Q: The target is an immunity protein 35 domain-containing protein from Actinoplanes sp. OR16, possibly a single domain of it.

Target sequence: MRLTGVSVFAEAVASDGFRAQTGREVTLALSAYCLYRRRDGAAEPGELDGVVVPPVRESMFGGWVFTTGGVPFHVLESSFPPDPPRRQPGDHHRLAGSDPEEPVPAAGSRVRMRAGLSVADGFVADEVRDGWGIDLDRTWLVERIVRQGGDPVAAIEWSPRPIDYLIDIVRS

Starting 80-residue minibinder: GISFIIAIRIAYLLLRFIKLENPTEGEYEEFIEQVKELVKDEDPEDAEKAVETAKIAYKAYQKTKDPFKATKFFLEKMAQ

Modelled complex:
Amino acid sequence: MRLTGVSVFAEAVASDGFRAQTGREVTLALSAYCLYRRRDGAAEPGELDGVVVPPVRESMFGGWVFTTGGVPFHVLESSFPPDPPRRQPGDHHRLAGSDPEEPVPAAGSRVRMRAGLSVADGFVADEVRDGWGIDLDRTWLVERIVRQGGDPVAAIEWSPRPIDYLIDIVRS
Amino acid sequence: GISFIIAIRIAYLLLRFIKLENPTEGEYEEFIEQVKELVKDEDPEDAEKAVETAKIAYKAYQKTKDPFKATKFFLEKMAQ
């Protein structure tokens, strides 16, 4: 599996100590920011196609875990604005989805989605592991690192100024 | 409103700040400056709303001692 344009936010470098080098392996967890999802039809180019894994307990941000090709993602829905999740008895936390008939995808269901990707925040990886029993960490070969709005660089290193990056990664 | 990804990044900054326990005035000012940096390219009215809502969410944490409710409050307000 090859993922391109995965965001590395400055706070991952500063607060979580994230480091990477072009041509080297890195262990990281992934978040997906779902723009839309669907359950029917074949996956289109640029869509992720996988299976929903049930949460063990309610998380701080909600969301769900999705696996494809043995790679897990913590997913948050891009429908965040404009509508807040509805509340009903027993419906404590729900993110609005792109499918109004299935606001949270059922566990074990197949989903196709278009999403922005990032290296997951350390709180997310910890919450998913501790609360849901799912280890999001996987090892990837780093093919390319680009400063956001800038040129390719050899590495992500400590910086006194906040810098966001994009990385291209391949499953080791 | 501000972008979904920016709102999530602010929510994570708030969680990190809350975990300092008894933060200094300097640490609070640094947190607010980090929020301002994240929203610097957003519409000025949306950026101001985000900064002010982050301050209110921290005050809500100080009253409730519940970091998850504070960050959820922030995200819900940004969704409006």

What is the site like?

A: It combines hydrophobic target residues, including Phe9, Tyr33, Met60, Phe61, Leu76 and Phe123, with acidic Glu11, Asp16, Asp121 and Asp164. The binder faces it with helices 1 and 4. All structures and effects of swaps here are computed, not measured.

Q: What does F4L+I8M+F68T do, across those two helices?

A: It is predicted to strengthen binding and becomes the running best. Binder Ile8 touches only target Leu76, whereas the longer Met8 also reaches Tyr33 and Phe61. Leu4 and Thr68 keep their predecessors' partners. Binder Thr71 and Lys72 gain target Met60, while binder Leu75 loosens from Phe61. This variant alone cannot apportion the credit.

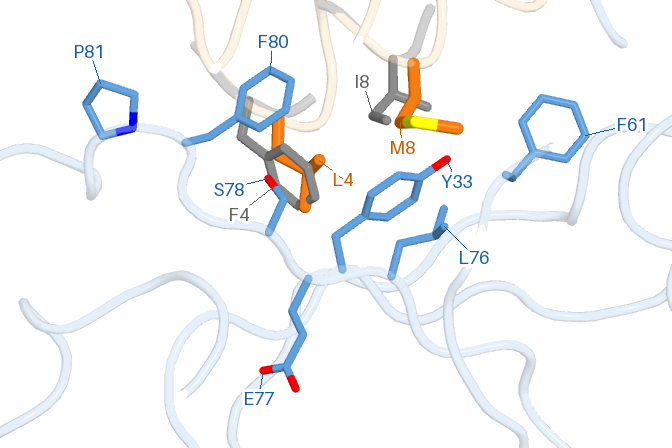
F4L and I8M near target Tyr33, Phe61 and Leu76, with old side chains gray, new ones orange and target residues blue. Each close-up shows one of several predicted models, with close polar atoms joined by dashes; the text counts only contacts that most of the models share.

Q: And R16K, in helix 1?

A: It is expected to reduce affinity. Arg16 hydrogen-bonds to target Ser15 and forms salt bridges with Asp16 and Asp121. Lys16, in a different pose, keeps only the contact with target Phe123. Arginine's broad guanidinium group probably spans these polar partners more easily.

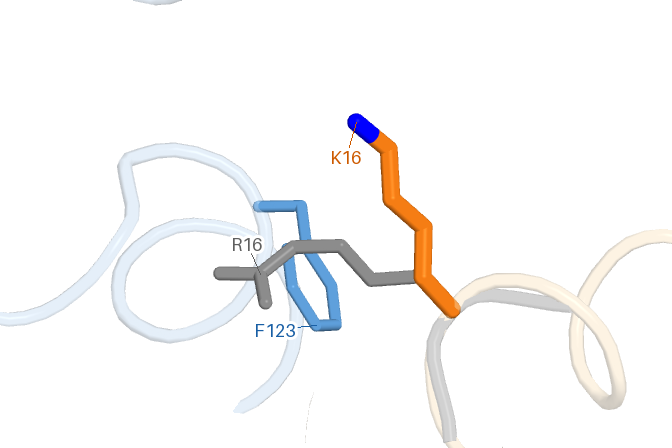
R16K beside target Phe123, with the old binder overlaid on the new pose.

Q: What about R9N, on the same helix?

A: This variant is expected to be a far weaker binder. Arg9 lies against target Phe9 and pairs with Glu11 and Asp164. Short, neutral asparagine cannot form salt bridges, a plausible cause, though the binder can no longer be placed reliably.

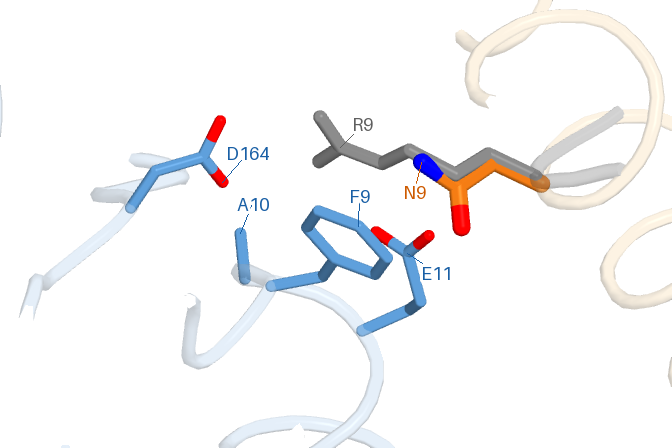
R9N overlaid on the earlier pose, near target Phe9, Glu11 and Asp164.

Q: How does A79K, near the end of helix 4, fare?

A: It is computed to be favorable and joins the running best. Ala79 meets only target Phe80, while Lys79 also reaches target Ser79. No salt bridge appears, so length may matter more than charge.

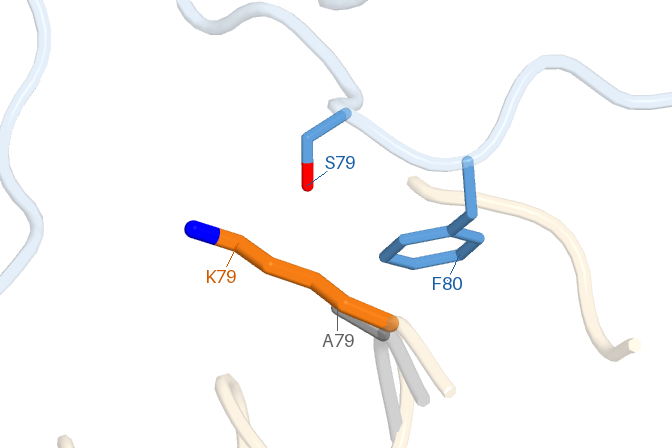
A79K beside target Ser79 and Phe80.

Q: What happens with I5A, early in helix 1?

A: It is predicted to weaken binding greatly. Ile5 rests against target Phe9 and Tyr33, but alanine only grazes Phe9. The pose shifts, and binder Tyr12 loses its hydrogen bond to Tyr33. These aromatic rings seem to need more hydrophobic bulk than a methyl group offers.

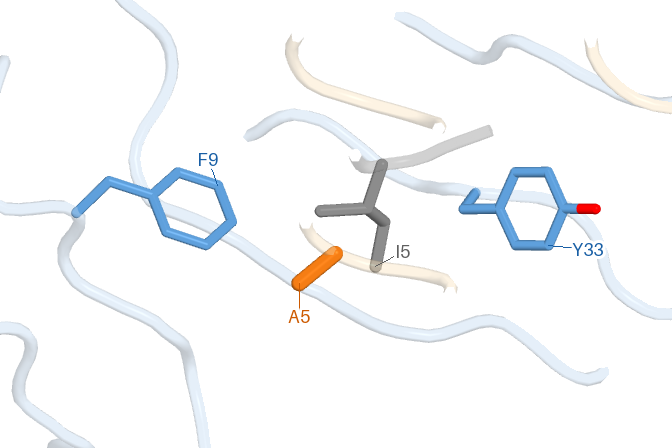
I5A beside target Phe9 and Tyr33.

Q: And R9K?

A: It is far inferior by the score, with no dependable placement on the target. Lysine keeps the positive charge, so Arg9's pairing with target Glu11 and Asp164 probably depends on its reach and forked shape too.

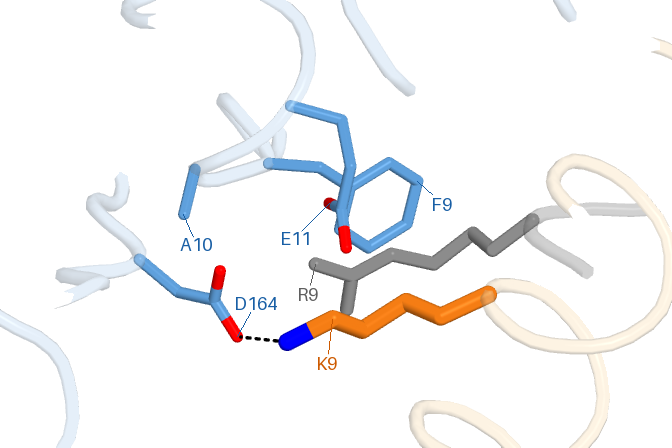
R9K near target Phe9, Glu11 and Asp164.

Q: What about I5L+R9K+K19R, all in helix 1?

A: The combination is expected to reduce affinity sharply. In a shifted pose, Lys9 does bridge target Glu11 and Asp164, and Arg19 adds target Glu127 to its Phe123 contact. However, Leu5 leaves target Phe9 and Tyr33, and binder Leu4 loses Tyr33, Leu76 and Glu77. Salt bridges apparently cannot offset that lost packing.

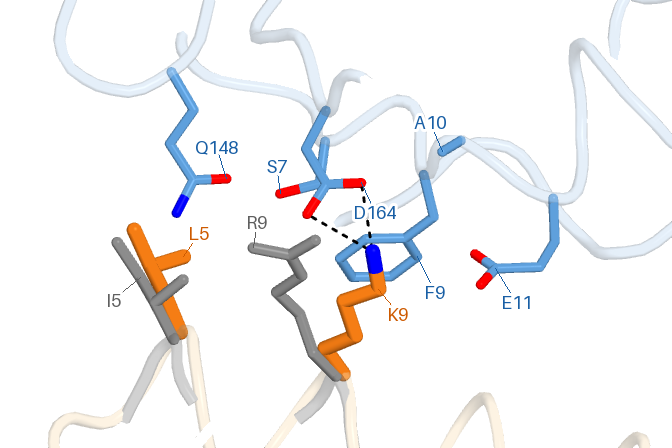
R9K and I5L near target Ser7, Phe9, Glu11 and Asp164, with the old binder overlaid on the new pose.

Q: How does I2L+M8L+Y12R compare?

A: It is computed to be highly unfavorable, and its pose is uncertain. Ile2, in a loop, hardly engages the target, but Met8 does, and Tyr12 lies against target Phe61, Asp121 and Val124. A charge may suit that partly hydrophobic patch poorly, though the swaps are not separated here.

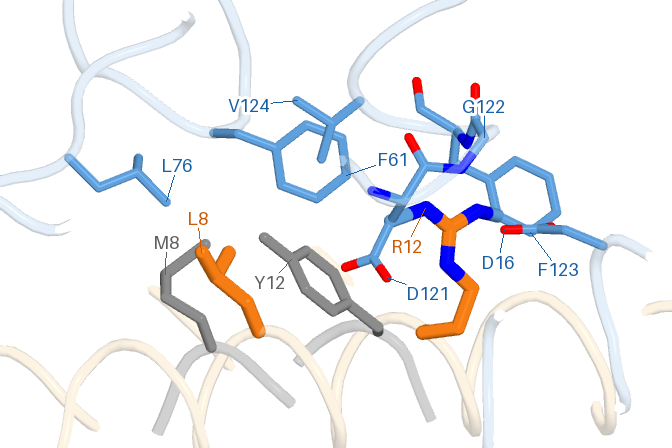
Y12R and M8L near target Phe61, Leu76, Asp121 and Val124.

Q: And I5Y+T68W+K79R?

A: This is expected to be a much weaker binder. The old residues touch target Phe9 and Tyr33 from position 5, Met60 from 68, and Ser79 and Phe80 from 79. Each replacement is larger, so crowding is possible, but there is no trustworthy pose to show it.

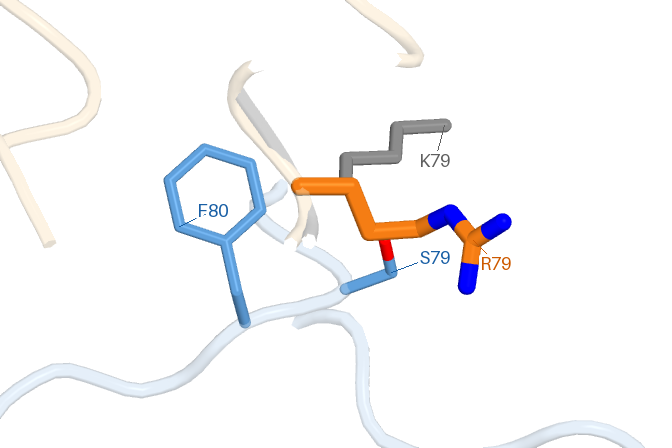
K79R overlaid on the earlier pose, beside target Ser79 and Phe80.

Q: What does I2M do in the loop before helix 1?

A: It is computed to be roughly neutral and is not carried forward. Both side chains merely brush target Phe80, suggesting a peripheral position.

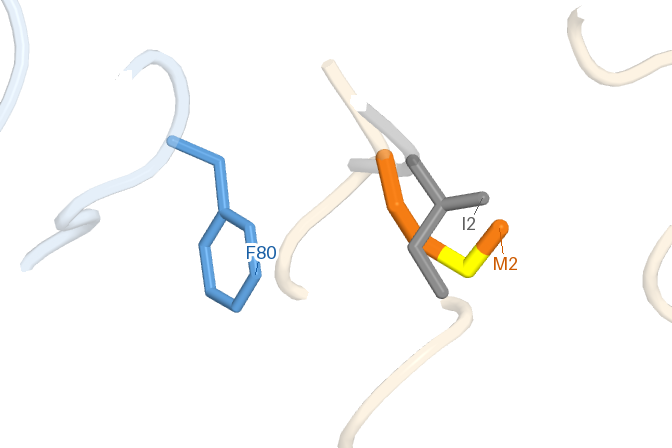
I2M beside target Phe80.

Q: What about K19V+T68E+K72P?

A: It is predicted to weaken binding severely. In a different pose, Val19 keeps target Phe123 and adds Phe61, but positions 68 and 72 both leave target Met60, and Lys72's salt bridge to target Glu58 disappears. Proline may also distort helix 4, although no swap is isolated.

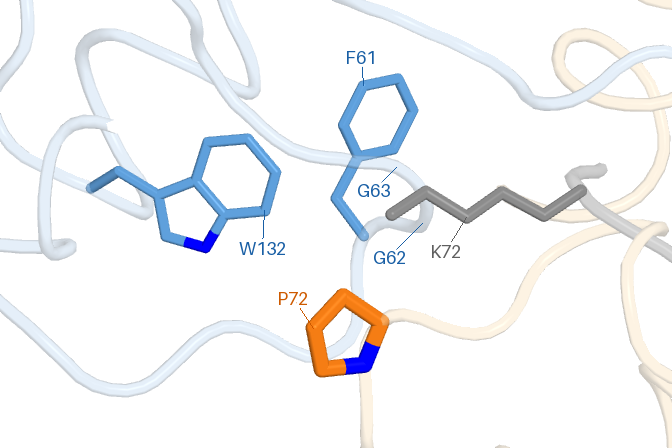
K72P with target Phe61 and Trp132, the old binder overlaid on the new pose.

Q: And M8L alone?

A: It is far inferior by the score. Leu8 keeps target Tyr33 and Leu76 but misses Phe61, and binder Leu4 and Tyr12 lose their links to Tyr33. Methionine's flexible, unbranched chain seems to reach where neither leucine nor the original isoleucine does.

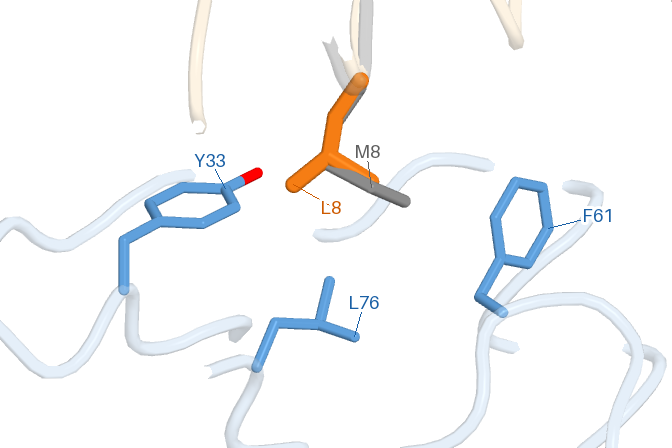
M8L among target Tyr33, Phe61 and Leu76.

Q: How does M8I+R16K+T68K fare?

A: It is expected to reduce affinity greatly. Here Lys16 keeps the salt bridges to target Asp16 and Asp121, though not the Ser15 hydrogen bond, and Lys68 still meets target Met60. Ile8 retains only target Leu76, while binder Leu4 loses Tyr33, Leu76 and Glu77. Poorer packing early in helix 1 probably contributes.

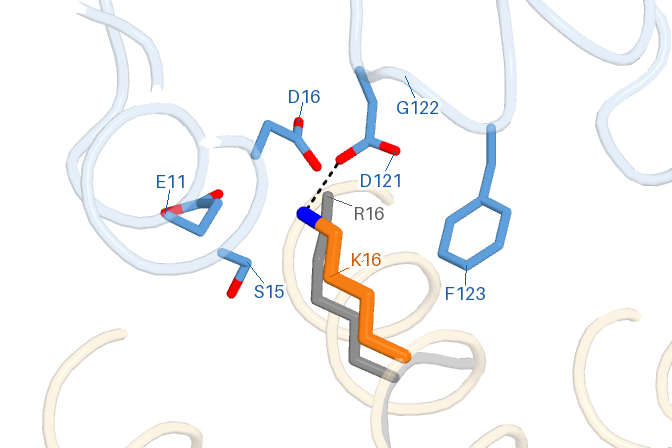
R16K near target Ser15, Asp16, Asp121 and Phe123.

Q: What about L15H, in helix 1?

A: It is computed to be strongly unfavorable. Like leucine, histidine touches target Met60, Phe61 and Phe123, but its polar ring likely suits this greasy patch poorly. Binder Arg16 also loses its hydrogen bond to target Ser15, and binder Lys19 leaves Phe123.

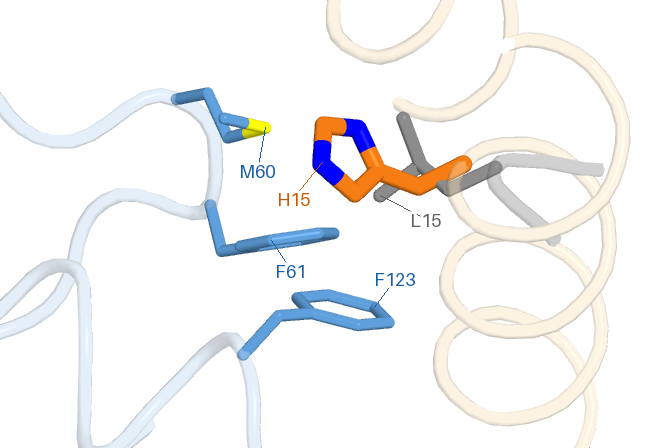
L15H among target Met60, Phe61 and Phe123.

Q: And Y12F, one helical turn away?

A: It is expected to enhance affinity and enters the running best. Phe12 keeps target Phe61, Asp121 and Val124 while giving up the hydrogen bond to Tyr33. Binder Arg9 loses packing against target Glu11 but keeps their salt bridge. The contacts do not explain the gain; perhaps burying the hydroxyl costs more than its bond repays.

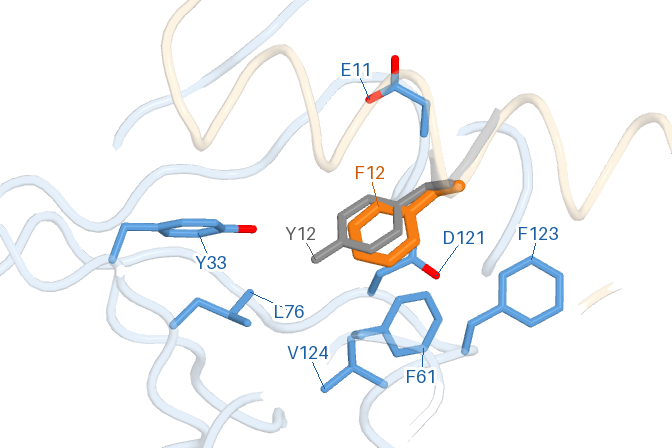
Y12F near target Tyr33, Phe61, Asp121 and Val124.

Q: What does L75V do in helix 4?

A: It is about equal by the score, so the running best stands. Either residue only skims target Met60 and Phe61. Changes elsewhere may cancel: binder Lys79 gains hydrogen bonds to the target backbone and binder Leu13 meets Glu11, while binder Leu15 loses Phe61 and Lys72 loses Met60.

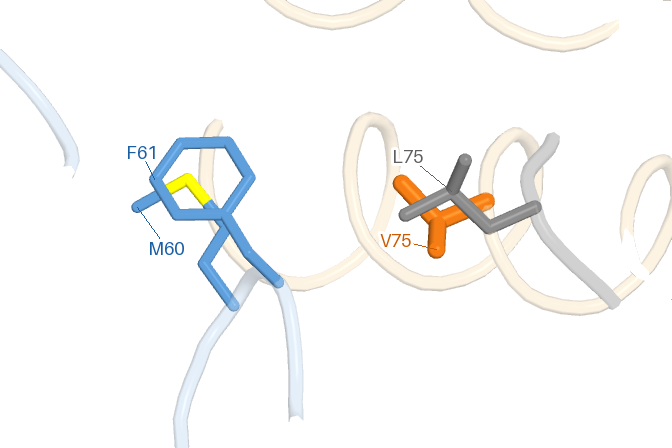
L75V beside target Met60 and Phe61.

Q: Which design is best overall?

A: The one carrying F4L+I8M+Y12F+F68T+A79K. It is expected to be a far stronger binder than the start, and its interface is predicted with confidence.

Its sequence: GISLIIAMRIAFLLLRFIKLENPTEGEYEEFIEQVKELVKDEDPEDAEKAVETAKIAYKAYQKTKDPTKATKFFLEKMKQ

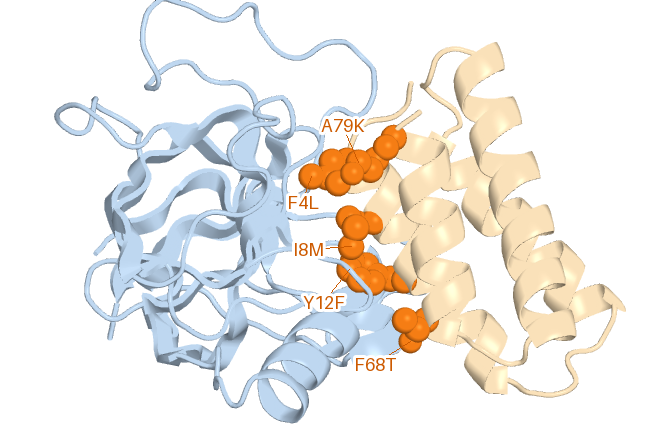
The final complex, with the target pale blue, the binder pale orange and side chains that differ from the start as orange spheres.

Q: What does this target want from a binder?

A: The predictions favor a hydrophobic face on helix 1: Leu4 against target Tyr33 and Leu76, Ile5 against Phe9 and Tyr33, and Met8, Phe12 and Leu15 around target Phe61. Alongside it they favor arginines, at position 9 for target Glu11 and Asp164, and at 16 for Ser15, Asp16 and Asp121.

On helix 4, Thr68, Thr71 and Lys72 cover target Met60, with Lys72 also pairing with target Glu58. Lysine is preferred to alanine at binder position 79, although it is not among the final design's main contacts.

The predictions argue against shrinking Ile5, branching at position 8, placing a polar ring at 15, or replacing either arginine, even with lysine. Arginine at 12 and proline at 72 are also suspect, though only from combined swaps.